# Nanobody mutations against a T9SS type A sorting domain

The nanobody covered a patch of β-strands and neighbouring loops on a T9SS type A sorting domain-containing protein from Chitinophagaceae. This surface combined aromatic and aliphatic side chains with exposed backbone and several lysines. All structures and binding effects described here were computed, and experiments might show something different.

Target sequence: MVKVVRFYPNPASSFINFEFKETRLADFSFKVFNFIGKKVLEINNLTPRTVVNLNDYFRGVYIFQLTDRSGKVVESGKFQVVK

Starting nanobody (VHH): EVQLVESGGGLVQAGGSLGLSCSASGLTVSNYFTGWYRQAPGKQREFVARIFIGGITVYADTVKGRFTISRDNAKNTVYLQMNSLKPEDTAVYYCSSISVNNKEYWGQGTLVTVSS

The two are predicted to dock like this:
């Protein structure tokens, strides 16, 4: 299965890019969780590329999830924030 | 009613192994982020491990390489396999499940004692 989410840099310090290889972005939402499972970002109106400012994020591991309209997780991944 | 019930705690010698289970009812573990925390007497509760809906796992640095979290969706149960146990692993271990909307549930805890 082709991965939809491209993310860089990883590790990231001040920002991270999320790129979505999907033409029907309105059918998806994107969430980021910290390592204890608390949601720290939610984007319901996706664009092909999103830059997230990380200056207010603590250092550590974060998990992203791309979900379809039914709530099914279609892709997930892990990135590291370093300071 | 959501319940998380931990089991498998006990006394073990240093260097030994122990497997913990967290059985859930009232929620489906495949739809939640389920993890383990521990609290030693007089200390703050600390994160141990979590397994995310997509199967990604995260571990505290102090347990990486020694502990393994896993999930059995058919049994609605999350496991923590603890190997190479040390006296500093002695604690009450708590199971926690959190939804994508930050709704959080906790078990009652199971005591693990590691003797030297």
């Amino acid at each position: 299965m082709v991965k939809v989410v491209r993310f860089y840099p990883n590790p990231a310090s001040s920002f991270i890019n999320f790129e979505f290889k999907e033409t029907r972005l309105a059918d998806f939402s994107f969430k980021v969780f910290n390592f204890i499972g608390k949601k720290v970002l939610e984007i319901n109106n996706l664009t092909p590329r999103t830059v997230v400012n990380l200056n207010d994020y603590f250092r550590g591991v974060y998990i992203f999830q791309l979900t379809d309209r039914s709530g099914k997780v279609v892709e997930s991944g892990k990135f590291q924030v370093v300071k | 009613e959501v319940q998380l019930v931990e089991s498998g705690g006990g006394l073990v010698q240093a260097g030994g192994s122990l497997g913990l289970s967290c059985s859930a009812s009232g929620l489906t573990v495949s739809n939640y982020f389920t993890g383990w925390y521990r609290q030693a007497p007089g200390k703050q509760r600390e994160f141990v491990a979590r397994i995310f809906i997509g199967g990604i796992t995260v571990y505290a640095d102090t347990v990486k390489g020694r502990f393994t979290i896993s999930r059995d969706n058919a049994k609605n149960t999350v496991y923590l396999q603890m190997n190479s146990l040390k006296p500093e692993d002695t604690a009450v271990y708590y199971c926690s499940s959190i939804s994508v909307n930050n709704k959080e549930y906790w078990g009652q805890g199971t005591l693990v004692t590691v003797s030297s």

Numbering runs sequentially along each chain and does not follow an antibody scheme. At the start, the binder's CDR2 lay across the target's strands at V61, I63 and S76 to K78, while parts of all three CDRs and the framework met the target's F33 to K39 stretch. Each design was made from the best one so far, called the parent, and compared with it.

## N101→D

Binder N101, in CDR3, only grazed target K39. With aspartate there, the design ranked about level with the parent and was not kept. D101 formed a salt bridge with K39 but also sat near the target's negatively charged E42, so attraction and repulsion may have cancelled.

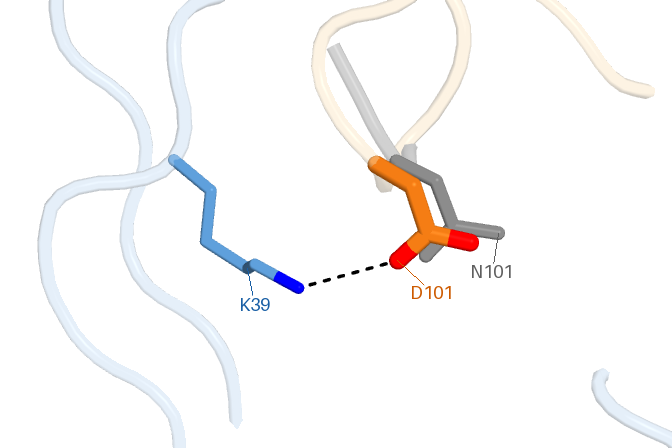
N101→D beside target K39, with the old side chain in gray, the new one in orange and target residues in blue. The close-ups each come from a single predicted structure, whose polar contacts are dashed; a bond that most other predictions lack is treated as absent in the text.

## I53→M

In CDR2, binder I53 made only marginal contact with target Q65 and V73. Methionine left predicted affinity essentially unchanged, and the parent stayed. M53 packed against V73, while binder V58 lost touch with target V61. Exchanging one hydrophobic side chain for another apparently offered no net gain.

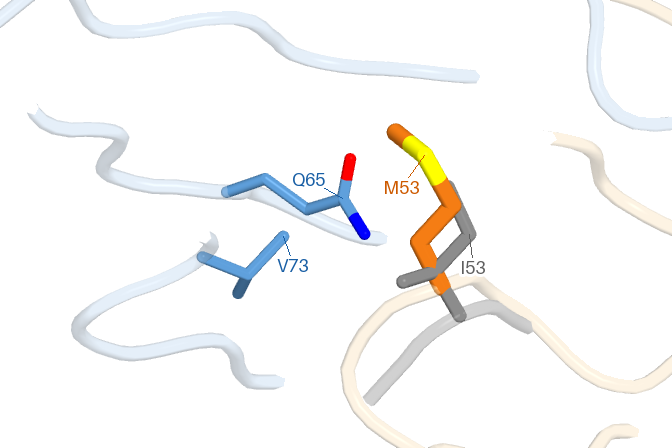
I53→M with target Q65 and V73.

## I98→L

Binder I98, in CDR3, rested against target G37 and K38. Its isomer leucine ranked worse and was dropped. L98 touched the same residues, but contacts shifted elsewhere: binder F52 traded target F35 for F33, and V58 left target V61, among other changes. Moving the side-chain branch may have disturbed how the binder sat on the loop.

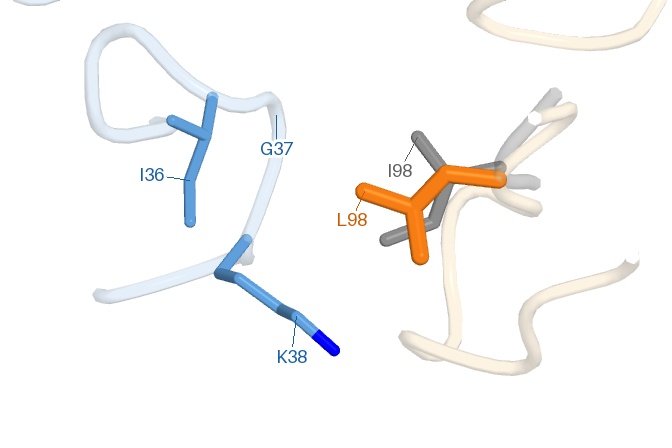
I98→L with target I36, G37 and K38.

## I53→T

This mutation put threonine in place of the binder isoleucine that skimmed target Q65 and V73. The modelled interface improved, and the design became the parent. T53 formed a hydrogen bond with Q65. Threonine keeps isoleucine's β-branch and adds a hydroxyl, which probably suited the glutamine amide in a way that neither isoleucine nor methionine could.

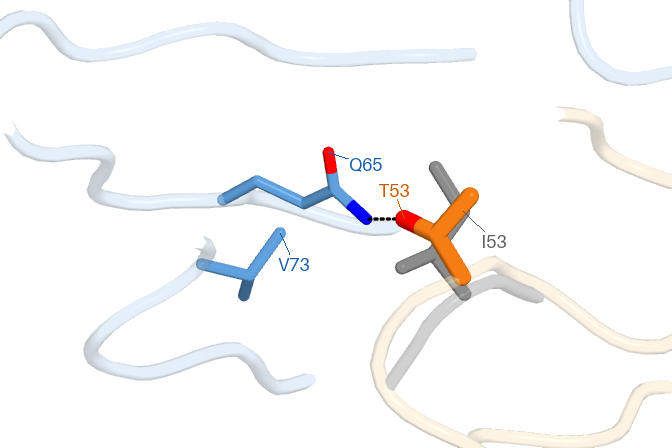
I53→T with target Q65 and V73.

## F52→P

Binder F52, in CDR2, lay against target F35, G37 and I63. Proline was predicted to impair binding severely, so phenylalanine stayed. The variant could not be placed on the target with confidence. Losing the ring probably removed packing between the target's loop and strand, and proline may also have strained the CDR2 backbone.

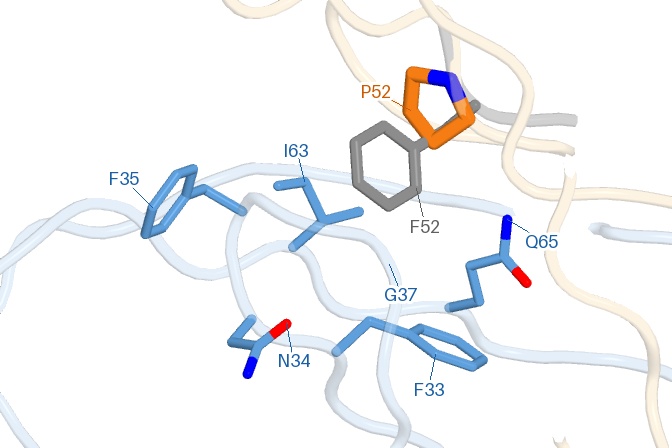
F52→P laid onto the parent's pose, with target F33, N34, F35, G37, I63 and Q65.

## G54→L

With no side chain, binder G54 in CDR2 only brushed target Q65, V73 and S76. The leucine design came out ahead in the prediction and was carried forward along with T53. L54 packed against target V73, E75 and S76, and binder T53 now reached V73 too. The added side chain seems to have covered surface that glycine had left open.

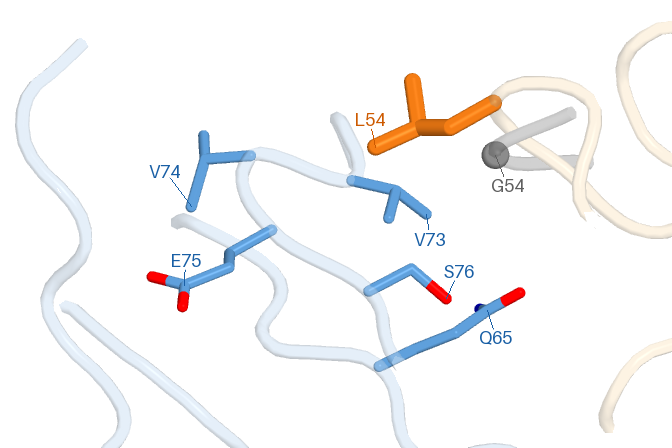
G54→L with target Q65, V73, V74, E75 and S76.

## I98→L

Leucine was tried at binder position 98 in the parent carrying T53 and L54, where isoleucine still lay on target G37 and K38. Predicted affinity fell, and I98 was retained. L98 kept both contacts, but binder V58 moved from target V61 to F35. New contacts elsewhere, including a salt bridge from binder E104 to target K38, did not make up the deficit. The same result in two backgrounds suggests a preference for isoleucine's shape.

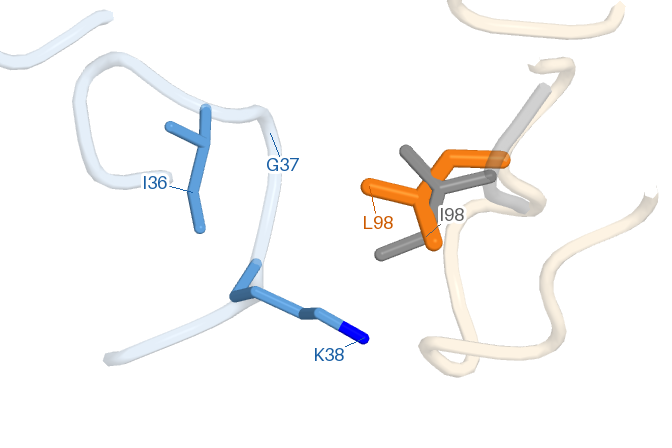
I98→L with target I36, G37 and K38.

## V100→D

Binder V100, in CDR3, leaned on the ring of target F33. Aspartate was predicted to improve binding, and it joined T53 and L54 in the new parent. D100 kept the contact with F33 and added a salt bridge to target K31. The likely benefit was pairing with a nearby positive charge without giving up the existing packing.

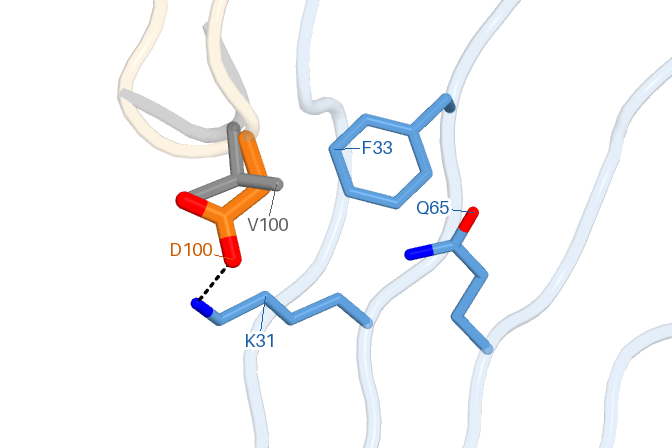
V100→D with target K31, F33 and Q65.

## F52→M

In this parent, binder F52 packed against target G37 and I63. The methionine design ranked far worse and was discarded. As with proline, no reliable binding pose emerged. Methionine is hydrophobic and places no special constraint on the backbone, so the two results together suggest that the flat, rigid ring itself mattered.

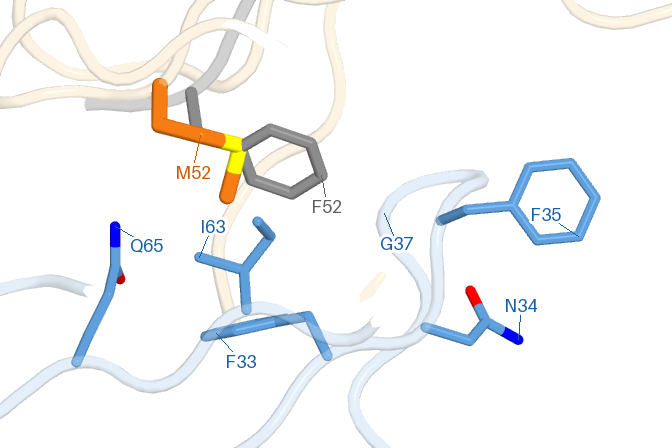
F52→M with target F33, N34, F35, G37, I63 and Q65.

## D100→E

Binder D100 paired with target K31 and touched F33. Lengthening it to glutamate put the design behind in the prediction, and aspartate remained. E100 preserved both interactions and also packed against K31, so the contacts do not explain the decline. The longer, more flexible side chain may have been costlier to hold in place.

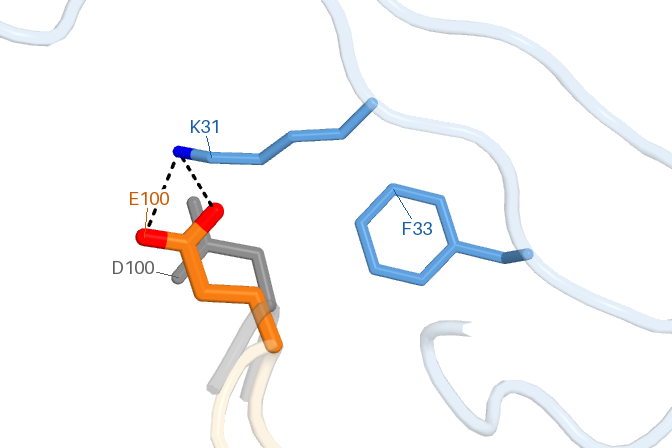
D100→E with target K31 and F33.

## D100→W

Tryptophan next replaced the binder aspartate that sat between target K31 and F33. The modelled interface deteriorated, leaving the parent unchanged. W100 spread over target F33, Q65, T67 and V73, but the salt bridge was gone and binder I56 lost contact with target I63. Broader packing apparently could not compensate. Of the four residues tried here, the short acidic one was favored.

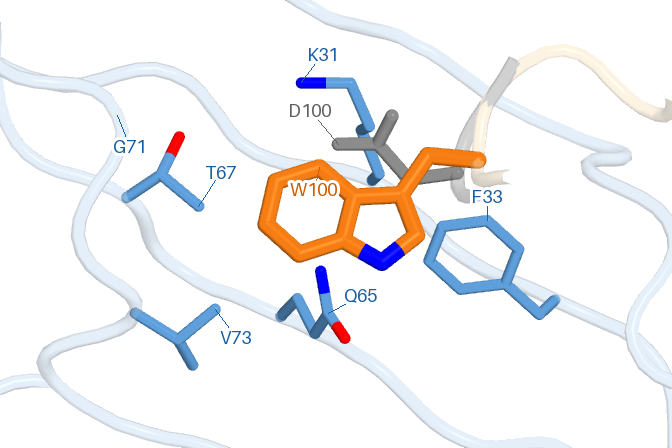
D100→W with target K31, F33, Q65, T67, G71 and V73.

## S99→W

Binder S99, in CDR3, had only a faint contact with target G37. Predicted affinity fell sharply with tryptophan, and serine was kept. W99 found no lasting contact with the target, so the interface offers no direct explanation. Its bulk may have distorted CDR3 and unsettled the neighbouring I98 and D100.

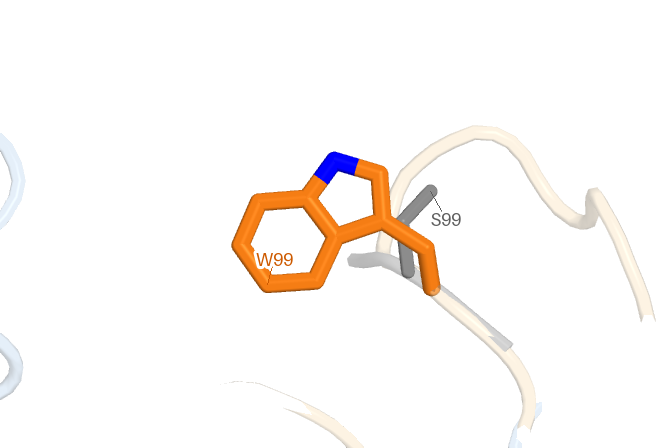
S99→W, with no target residue close enough to be drawn.

## F33→N

The binder's own F33, in CDR1, packed against the target's F33, G37 and Q65. Asparagine came out far behind in the prediction and was not adopted. N33 made a hydrogen bond to the backbone of target G37, but the ring's packing disappeared, as did the bond from binder T53 to target Q65. Binder F52 picked up target F33 and F35, yet this apparently could not replace a ring that fitted the site.

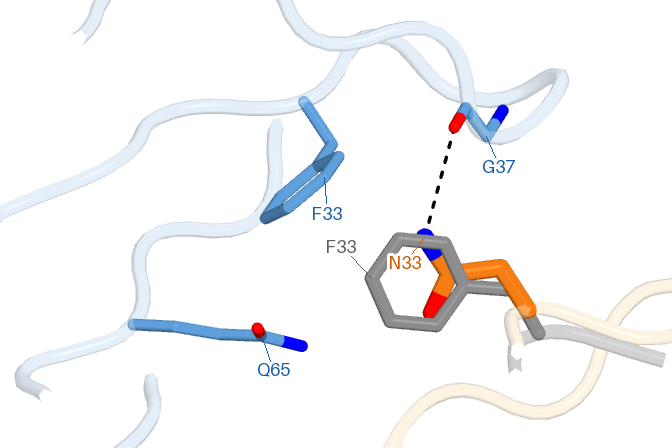
Binder F33→N with target F33, G37 and Q65.

## F33→W

Here the binder phenylalanine lying on target F33, G37 and Q65 was exchanged for a larger aromatic. The design ranked much worse, and phenylalanine stayed. The prediction gave no dependable pose for the complex. Taken with the asparagine result, this suggests a closely sized site, which a small polar residue underfilled and an indole overcrowded.

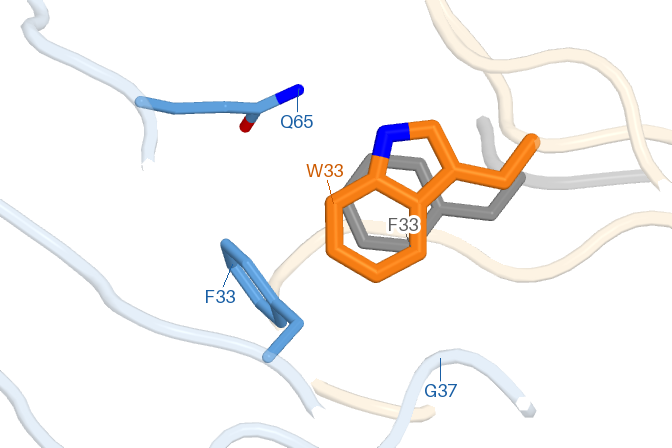
Binder F33→W with target F33, G37 and Q65.

## E104→N

Binder E104, in CDR3, lay at the fringe of the interface, just within reach of target K38. Asparagine was predicted to impair binding and was not carried forward. N104 had no persistent contact with the target. Even without close packing, the glutamate may have contributed a longer-range attraction to this lysine-rich loop.

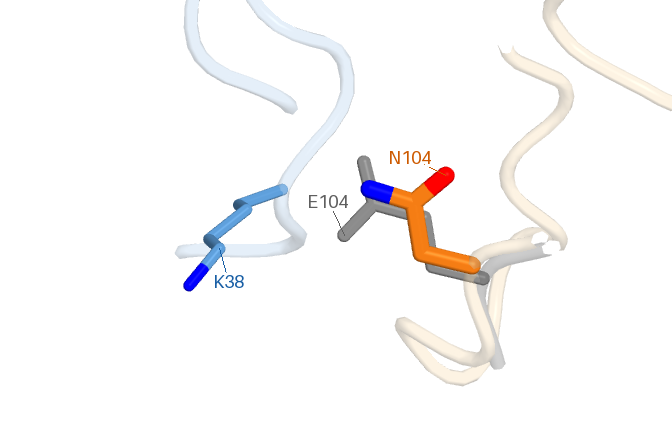
E104→N with target K38.

## R50→T

Binder R50, in CDR2, packed against target I36 and donated a hydrogen bond to its backbone. With threonine, the modelled interface deteriorated greatly, so arginine was retained. T50 lost both interactions and only skimmed target F35, although binder E104 now packed against target K38. Threonine was probably too short to reach the backbone that arginine had held.

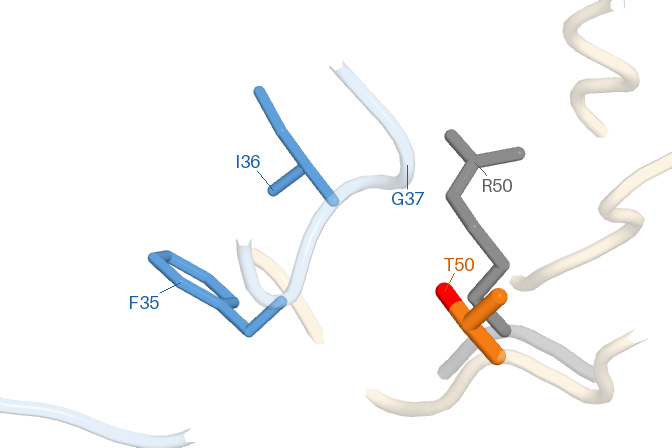
R50→T with target F35, I36 and G37.

## The resulting design

The best design carried I53→T + G54→L + V100→D. It ranked far better than the starting nanobody, and its interface was predicted with confidence.

Final sequence: EVQLVESGGGLVQAGGSLGLSCSASGLTVSNYFTGWYRQAPGKQREFVARIFTLGITVYADTVKGRFTISRDNAKNTVYLQMNSLKPEDTAVYYCSSISDNNKEYWGQGTLVTVSS

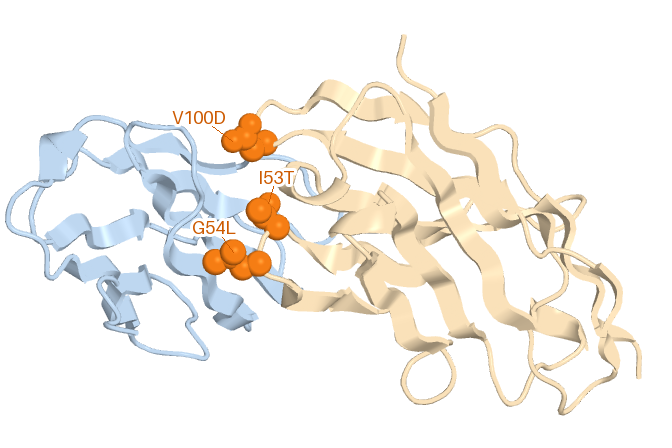
The final complex, with the target in pale blue, the binder in pale orange and the side chains that differ from the start as orange spheres.

## What the predictions favor on this target

The predictions favored a closely fitted core around the target's F33 to K38 stretch. Binder positions 33 and 52 preferred phenylalanine, with both rings lying against target G37. Position 50 did best with arginine, long enough to bond to the backbone of target I36, and position 98 preferred isoleucine to leucine. Binder F47, I56, T57, V58 and N102 also contacted the target but were never mutated, so their preferences remain unknown.

The predicted gains came from around that core: a small hydrogen-bonding residue at binder position 53 for target Q65, a hydrophobic side chain at 54 to cover target V73, E75 and S76, and a short acid at 100 for target K31. Keeping the binder's negative charge at 104, near target K38, was also favored, whereas adding one at 101, close to both K39 and E42 of the target, brought no advantage.

The predictions argued against resizing the core side chains, shortening R50, lengthening the acid at 100, or placing tryptophan at binder positions 33, 99 or 100. Extra contacts alone were a poor guide, since several designs gained them and still ranked worse.